Scientist: The target is the minor tail protein from Anayavirus: MTPTAGRIVQFVPPNVSAADAEAEARPALITDVLSASTGLVSLCVFTTTGFAWPQEVAHADTPTPGCWNWPPRV

The starting minibinder is: SLSLIEQKQRALPMIKKRYKLLEDYIKSGGKVVTDDEEDRENIKALVAIPMAANGSSDKKAIKKFAKIIKKNFKTIEKKLKKELQ

This is the structural model for those sequences.
Amino acid sequence: MTPTAGRIVQFVPPNVSAADAEAEARPALITDVLSASTGLVSLCVFTTTGFAWPQEVAHADTPTPGCWNWPPRV
Amino acid sequence: SLSLIEQKQRALPMIKKRYKLLEDYIKSGGKVVTDDEEDRENIKALVAIPMAANGSSDKKAIKKFAKIIKKNFKTIEKKLKKELQ
């Protein structure tokens, strides 16, 4: 699936453990696609205290600290 | 690559669209009210992530989430207007 600006994805904060990654995943909006082939993007992460704007975020296939992933389809 | 200011400028209308999709989802009693496939995927992702993270009443959690996004949108909108003066 190709990342495009405006898509809602999951982002895991970098400071959580790998064991907690799935539970700590947060919704984020892709604000910029830096490399479509590698999945490198910039995000707006929706948090309860404000928006975070992590830059140059790498793609992972599953919830992974410091990375974004596609949400599971239902 | 876009600067952070440019990213915020691009993101504001996209964020507004997302919290409006959430509001429509709540008003419809939990139905996805758009025929656009990308919007359908985005709203499903928005509702699934808070429900999994909270483990609580899905409609109350989604409603609170939509209000928080709208509040943060308005804060960023005001800050961006000030920065562009």
């Amino acid at each position: 699936m190709t990342p495009t600006a405006g898509r809602i994805v999951q982002f895991v904060p970098p400071n959580v453990s790998a064991a907690d990654a799935e539970a700590e995943a947060r919704p984020a909006l892709i604000t910029d696609v830096l490399s479509a082939s590698t999945g490198l993007v910039s995000l707006c992460v929706f948090t309860t205290t404000g928006f975070a704007w992590p830059q140059e975020v790498a793609h992972a296939d599953t919830p992974t600290p410091g990375c974004w992933n596609w949400p599971p389809r239902v | 690559s876009l600067s952070l200011i440019e990213q915020k400028q691009r993101a504001l209308p996209m964020i507004k669209k997302r919290y409006k999709l959430l509001e429509d989802y709540i008003k419809s009693g939990g139905k996805v009210v758009t025929d656009d496939e990308e919007d359908r995927e985005n709203i499903k992702a928005l509702v699934a992530i808070p429900m999994a993270a909270n483990g609580s009443s899905d409609k109350k959690a989604i409603k609170k989430f939509a209000k928080i996004i709208k509040k943060n949108f308005k804060t960023i909108e005001k800050k961006l207007k000030k920065e562009l003066q």

Colleague: Every structure and binding effect here is computed, not measured.

Scientist: What does Q7N/E38K/I49V do to the binder?

Colleague: Predicted binding is about unchanged, so the starting design stays. Binder Asn7 keeps the hydrogen bond to target Gln55 but loses Thr31, and Lys38 leaves target Arg7. In a binder loop, Val49 still covers target Gln10, Arg26 and Pro27.

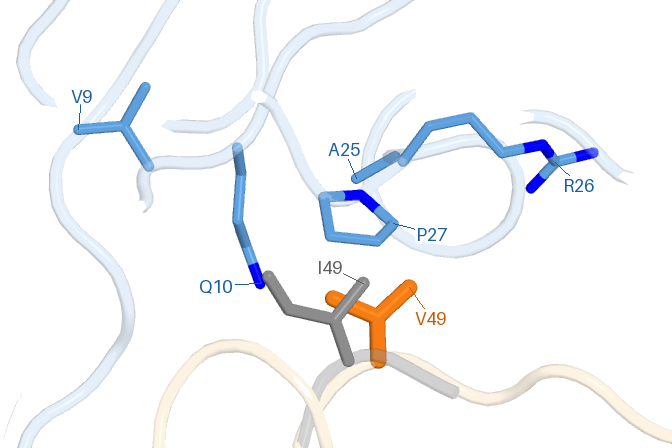
I49V near target Gln10, Arg26 and Pro27, with the old side chain gray, the new one orange and target residues blue. The close-ups each come from a single predicted structure, whose polar contacts are dashed; only those that persist from model to model count as bonds in the text.

Scientist: And N42D/A45K/L46P, in helix 2?

Colleague: A large predicted loss, with a shifted pose. Binder Asp42 loses the hydrogen bond to target Ile8's backbone, Lys45 brings like charge near target Arg73, and Pro46 abandons target Ile8 and Phe46. Proline may also distort the helix.

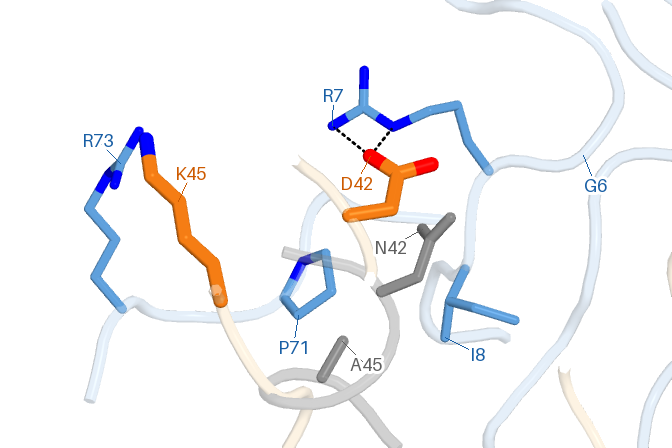
N42D/A45K near target Ile8, Pro71 and Arg73.

Scientist: How about S1F/L4Y/L46V?

Colleague: This candidate is a much poorer predicted binder. Its Phe1 finds no steady partner, and Tyr4 loses leucine's contact with target Trp53. Binder Val46 reaches target Ile8 but no longer Phe46, perhaps being too short.

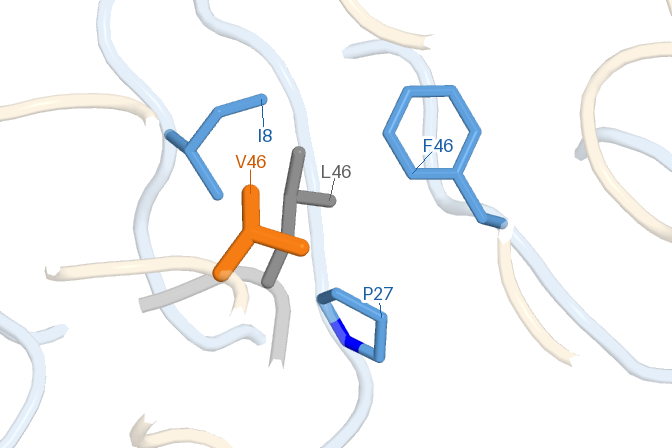
L46V near target Ile8, Pro27 and Phe46.

Scientist: What comes of L4V/E38D/L46E?

Colleague: It is computed to be strongly unfavorable. Binder Val4 loses target Trp53, and the shorter Asp38 only grazes target Arg7. Binder Glu46 still lies against target Ile8, but burying a charge there is probably costly.

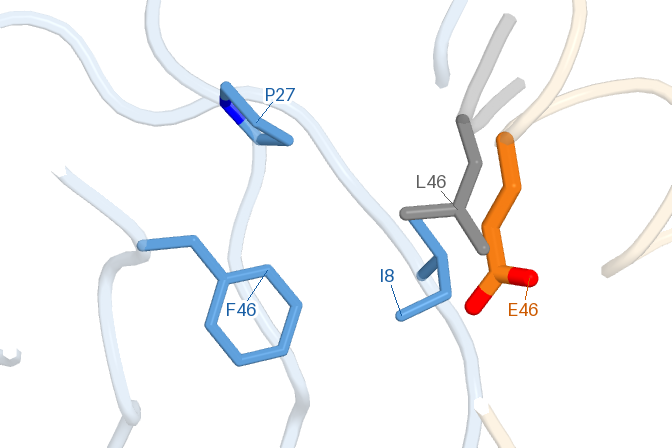
L46E beside target Ile8, Pro27 and Phe46.

Scientist: And K8I/I69K, in helices 1 and 3?

Colleague: A large predicted loss, with no reliable placement of the binder. Previously its Lys8 rests on target Trp53, and its Ile69 on target Phe46 and Phe51. A charge may suit those two phenyl rings poorly, though either edit could be responsible.

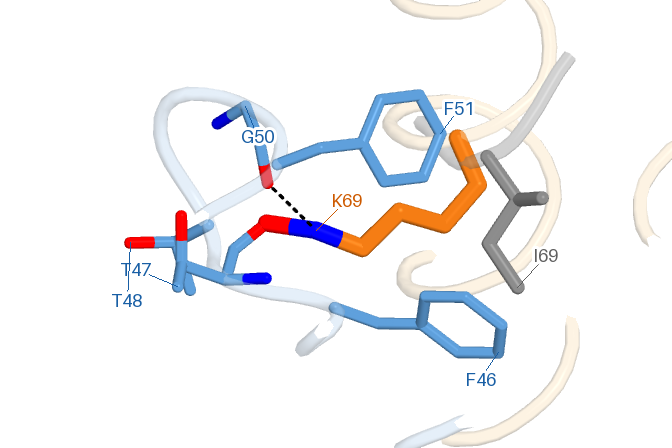
I69K near target Phe46 and Phe51.

Scientist: What about L4I/E41Q/A45V/L46K?

Colleague: Predicted binding is far poorer, and the pose is uncertain. Neutral glutamine cannot keep binder Glu41's salt bridges to target Arg7 and Arg73, while lysine puts a charge where binder Leu46 meets hydrophobic target Ile8 and Phe46. Both plausibly hurt.

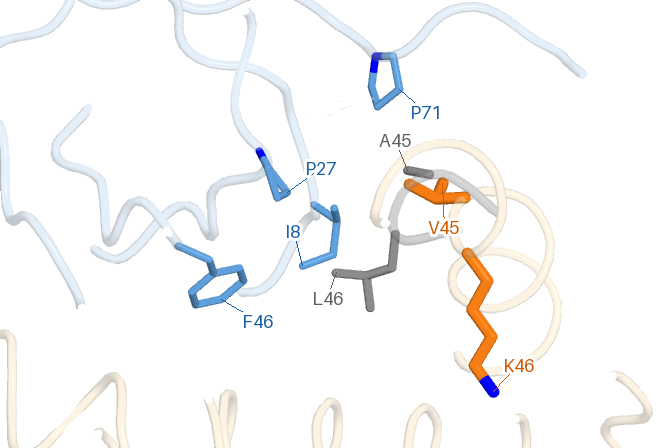
A45V/L46K near target Ile8, Phe46 and Pro71.

Scientist: How does A45W/I49V fare?

Colleague: It is a poorer predicted binder. Its Trp45 trades target Ile8 for Met1 and Trp70, and its Val49 trades target Arg26 for Pro71. Binder Glu38 and Asn42 lose target Arg7 and Ile8, suggesting that the bulky ring pushes helix 2 away.

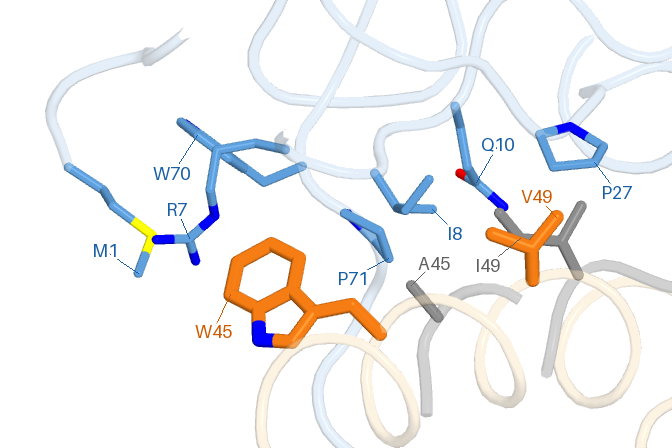
A45W/I49V near target Met1, Pro27, Trp70 and Pro71.

Scientist: And I15G/E38H/E41D/F65E?

Colleague: That is computed to be very unfavorable, leaving no trustworthy pose. It removes binder Ile15 and Phe65, which both cover target Phe46, and alters two acidic residues facing target Arg7. Lost hydrophobic packing is a likely contributor.

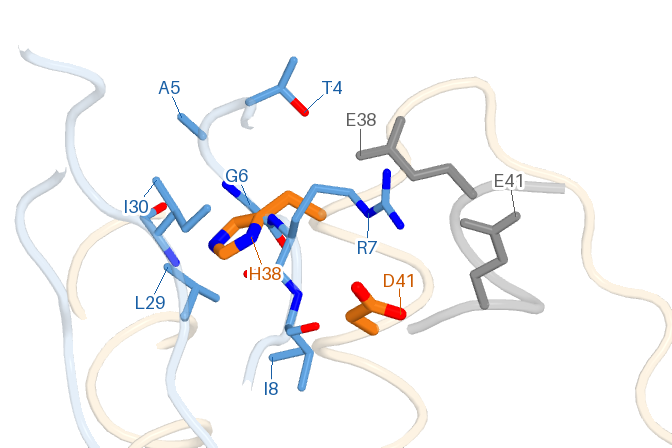
E38H/E41D laid onto the earlier design's pose, near target Arg7 and Ile8.

Scientist: What happens with I15A/L46F?

Colleague: A large predicted loss. Binder Ala15 keeps target Phe46 but loses Phe51. The binder's new Phe46 retains leucine's partners, yet its Phe65 and Ile69 each lose a target aromatic ring. Hydrophobic character alone seems insufficient without the matching shape.

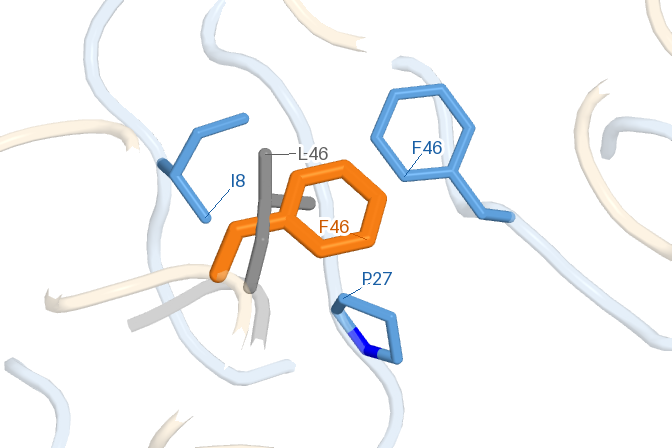
L46F near target Ile8, Pro27 and Phe46.

Scientist: And M14W/L46Y?

Colleague: This candidate is a far poorer predicted binder. Its Trp14 still meets target Ala5, Gly6 and Leu29, and its Tyr46 still meets target Ile8 and Phe46. The contacts explain little, though the larger rings may crowd the interface.

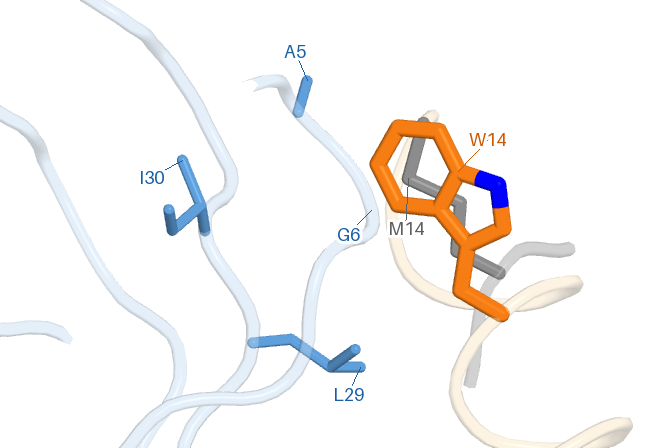
M14W near target Ala5, Gly6 and Leu29.

Scientist: What about I43V/K44L/F73A, in helices 2 and 3?

Colleague: A predicted gain, making this the best design so far. None of the three more than brushes the target, before or after. Elsewhere, binder Gln7 gains a hydrogen bond to target Leu43's backbone and Ile76 reaches target Trp53, while binder Ile69 loses target Phe51. The benefit may come from indirect repacking.

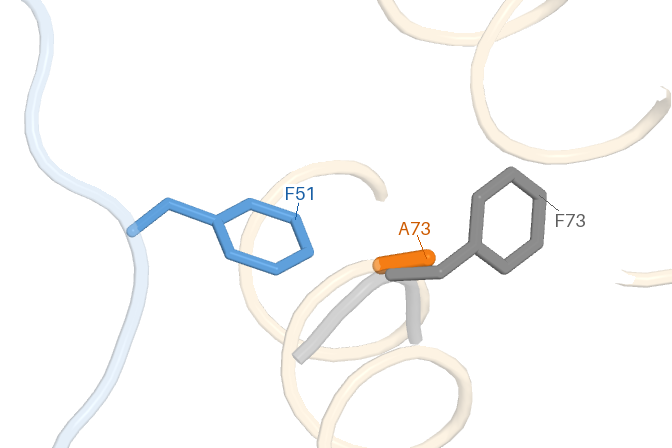
F73A near target Phe51.

Scientist: Building on that, what does Q7E/I15R/A73I do?

Colleague: It is computed to be strongly unfavorable, with no dependable pose. Glutamate cannot donate hydrogen bonds as binder Gln7 can near target Thr31, Leu43 and Gln55. Arginine adds charge where binder Ile15 meets target Phe46 and Phe51. Either could matter.

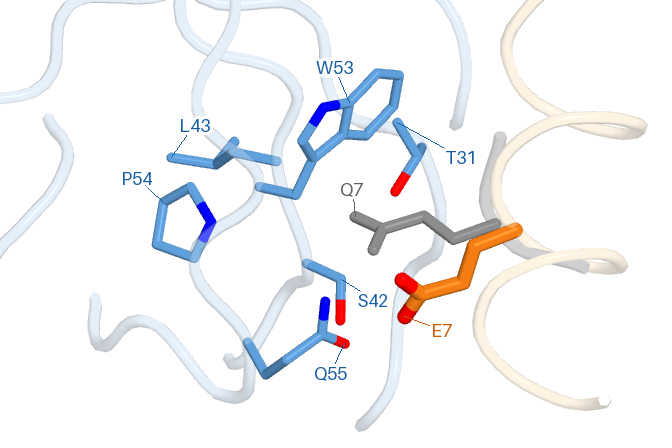
Q7E laid onto the earlier design's pose, near target Thr31, Leu43 and Gln55.

Scientist: And S1D/A45G/A48K/F65K?

Colleague: A much poorer predicted binder. Its Asp1 approaches the like charge of target Asp32, Gly45 scarcely reaches target Ile8 and Pro71, and Lys65 loses target Pro27 and Phe46. Binder Lys48's new contact with target Val74 apparently cannot compensate.

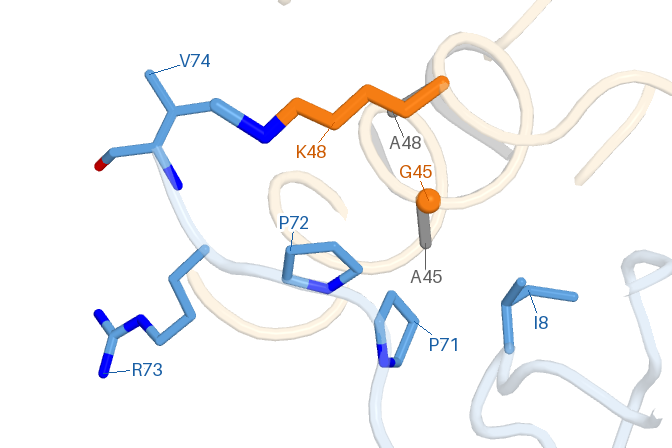
A45G/A48K near target Ile8, Pro71 and Val74.

Scientist: How do the loop edits V33S/A52T fare?

Colleague: They give a better predicted binder, now the best design so far. Binder Thr52 reaches target Thr48, which alanine does not, while position 33 still has no steady contact. Binder Glu41 gains a salt bridge to target Arg73, though Phe65 leaves target Pro27 and Phe46. Threonine's reach may help, but its effect is not isolated.

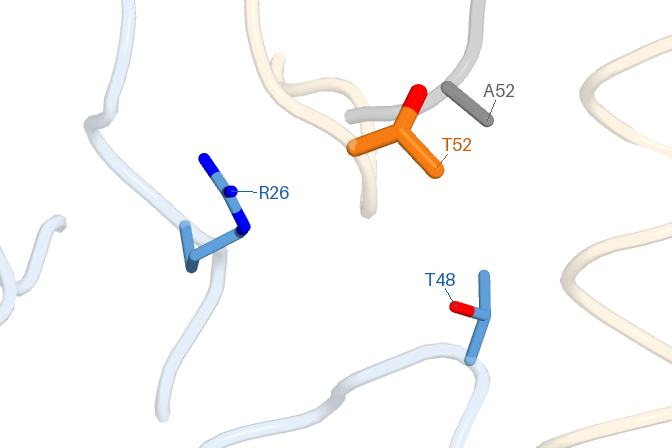
A52T near target Arg26 and Thr48.

Scientist: What about R18D/I26V/A61S/I76L, in helices 1 and 3?

Colleague: It is computed to be favorable and becomes the best design so far. Binder Asp18 gives up arginine's hydrogen bond to target Gly6, Leu76 keeps target Phe51 and Trp53, and binder positions 26 and 61 have no steady target contact. Elsewhere, binder Leu2 gains a backbone hydrogen bond to target Asp32. These contacts do not clearly explain the gain.

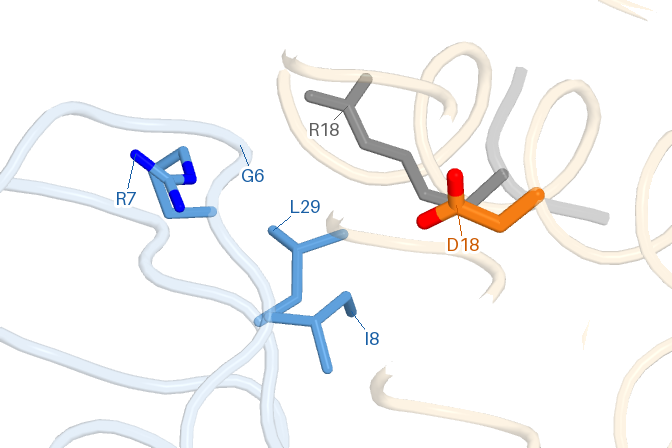
R18D near target Gly6, Ile8 and Leu29.

Scientist: And A53R/I69R/L76G?

Colleague: A predicted loss. The binder's loop residue Arg53 reaches target Glu22 and Ala23, but Arg69 swaps target Phe46 for Pro27, and Gly76 gives up packing against target Phe51 and Trp53. Uncovering those rings probably outweighs the new contacts.

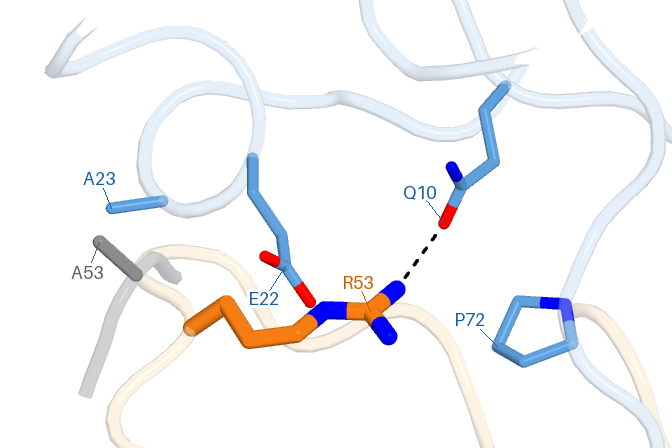
A53R near target Glu22 and Ala23, with the old binder laid onto the new pose.

Scientist: Which design is best overall?

Colleague: The one carrying I43V/K44L/F73A, V33S/A52T and R18D/I26V/A61S/I76L. It is a far better predicted binder than the start, with a confidently modelled interface: SLSLIEQKQRALPMIKKDYKLLEDYVKSGGKVSTDDEEDRENVLALVAIPMTANGSSDKKSIKKFAKIIKKNAKTLEKKLKKELQ

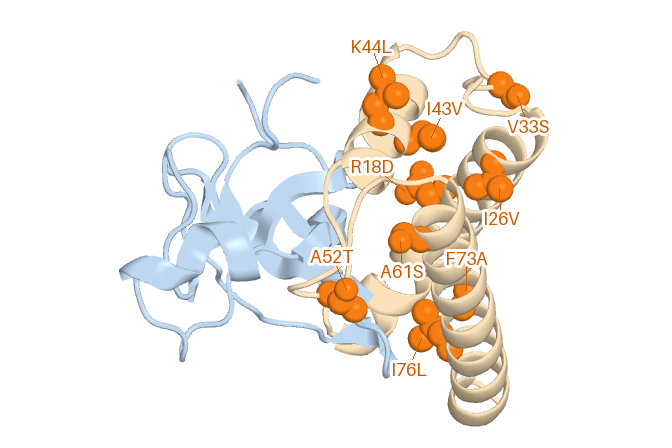
The final complex, with the target pale blue, the binder pale orange and side chains that differ from the start as orange spheres.

Scientist: So what does this target want from a binder?

Colleague: The predictions favor well-fitted nonpolar side chains over target Ile8, Phe46, Phe51 and Trp53, supplied by binder Leu4, Ala11, Ile15, Ala45, Leu46, Ile69 and Leu76. Binder Ile49 and Met51 extend that cover to target Pro27. Polar partners surround it: binder Gln7 hydrogen-bonds to target Thr31 and Gln55, binder Asn42 and Asn72 to the target's backbone, and binder Glu41 pairs with target Arg7.

They also favor keeping the binder's Leu46, Ile15 and small Ala45, since every candidate replacing one fares worse, though always alongside other edits. Avoid charges at binder positions 15, 46, 65 and 69, bulky rings at 45 and 46, and glycine or proline in the contacting helices. The predicted gains come with edits mostly at or beyond the rim, which leave this hydrophobic center largely intact.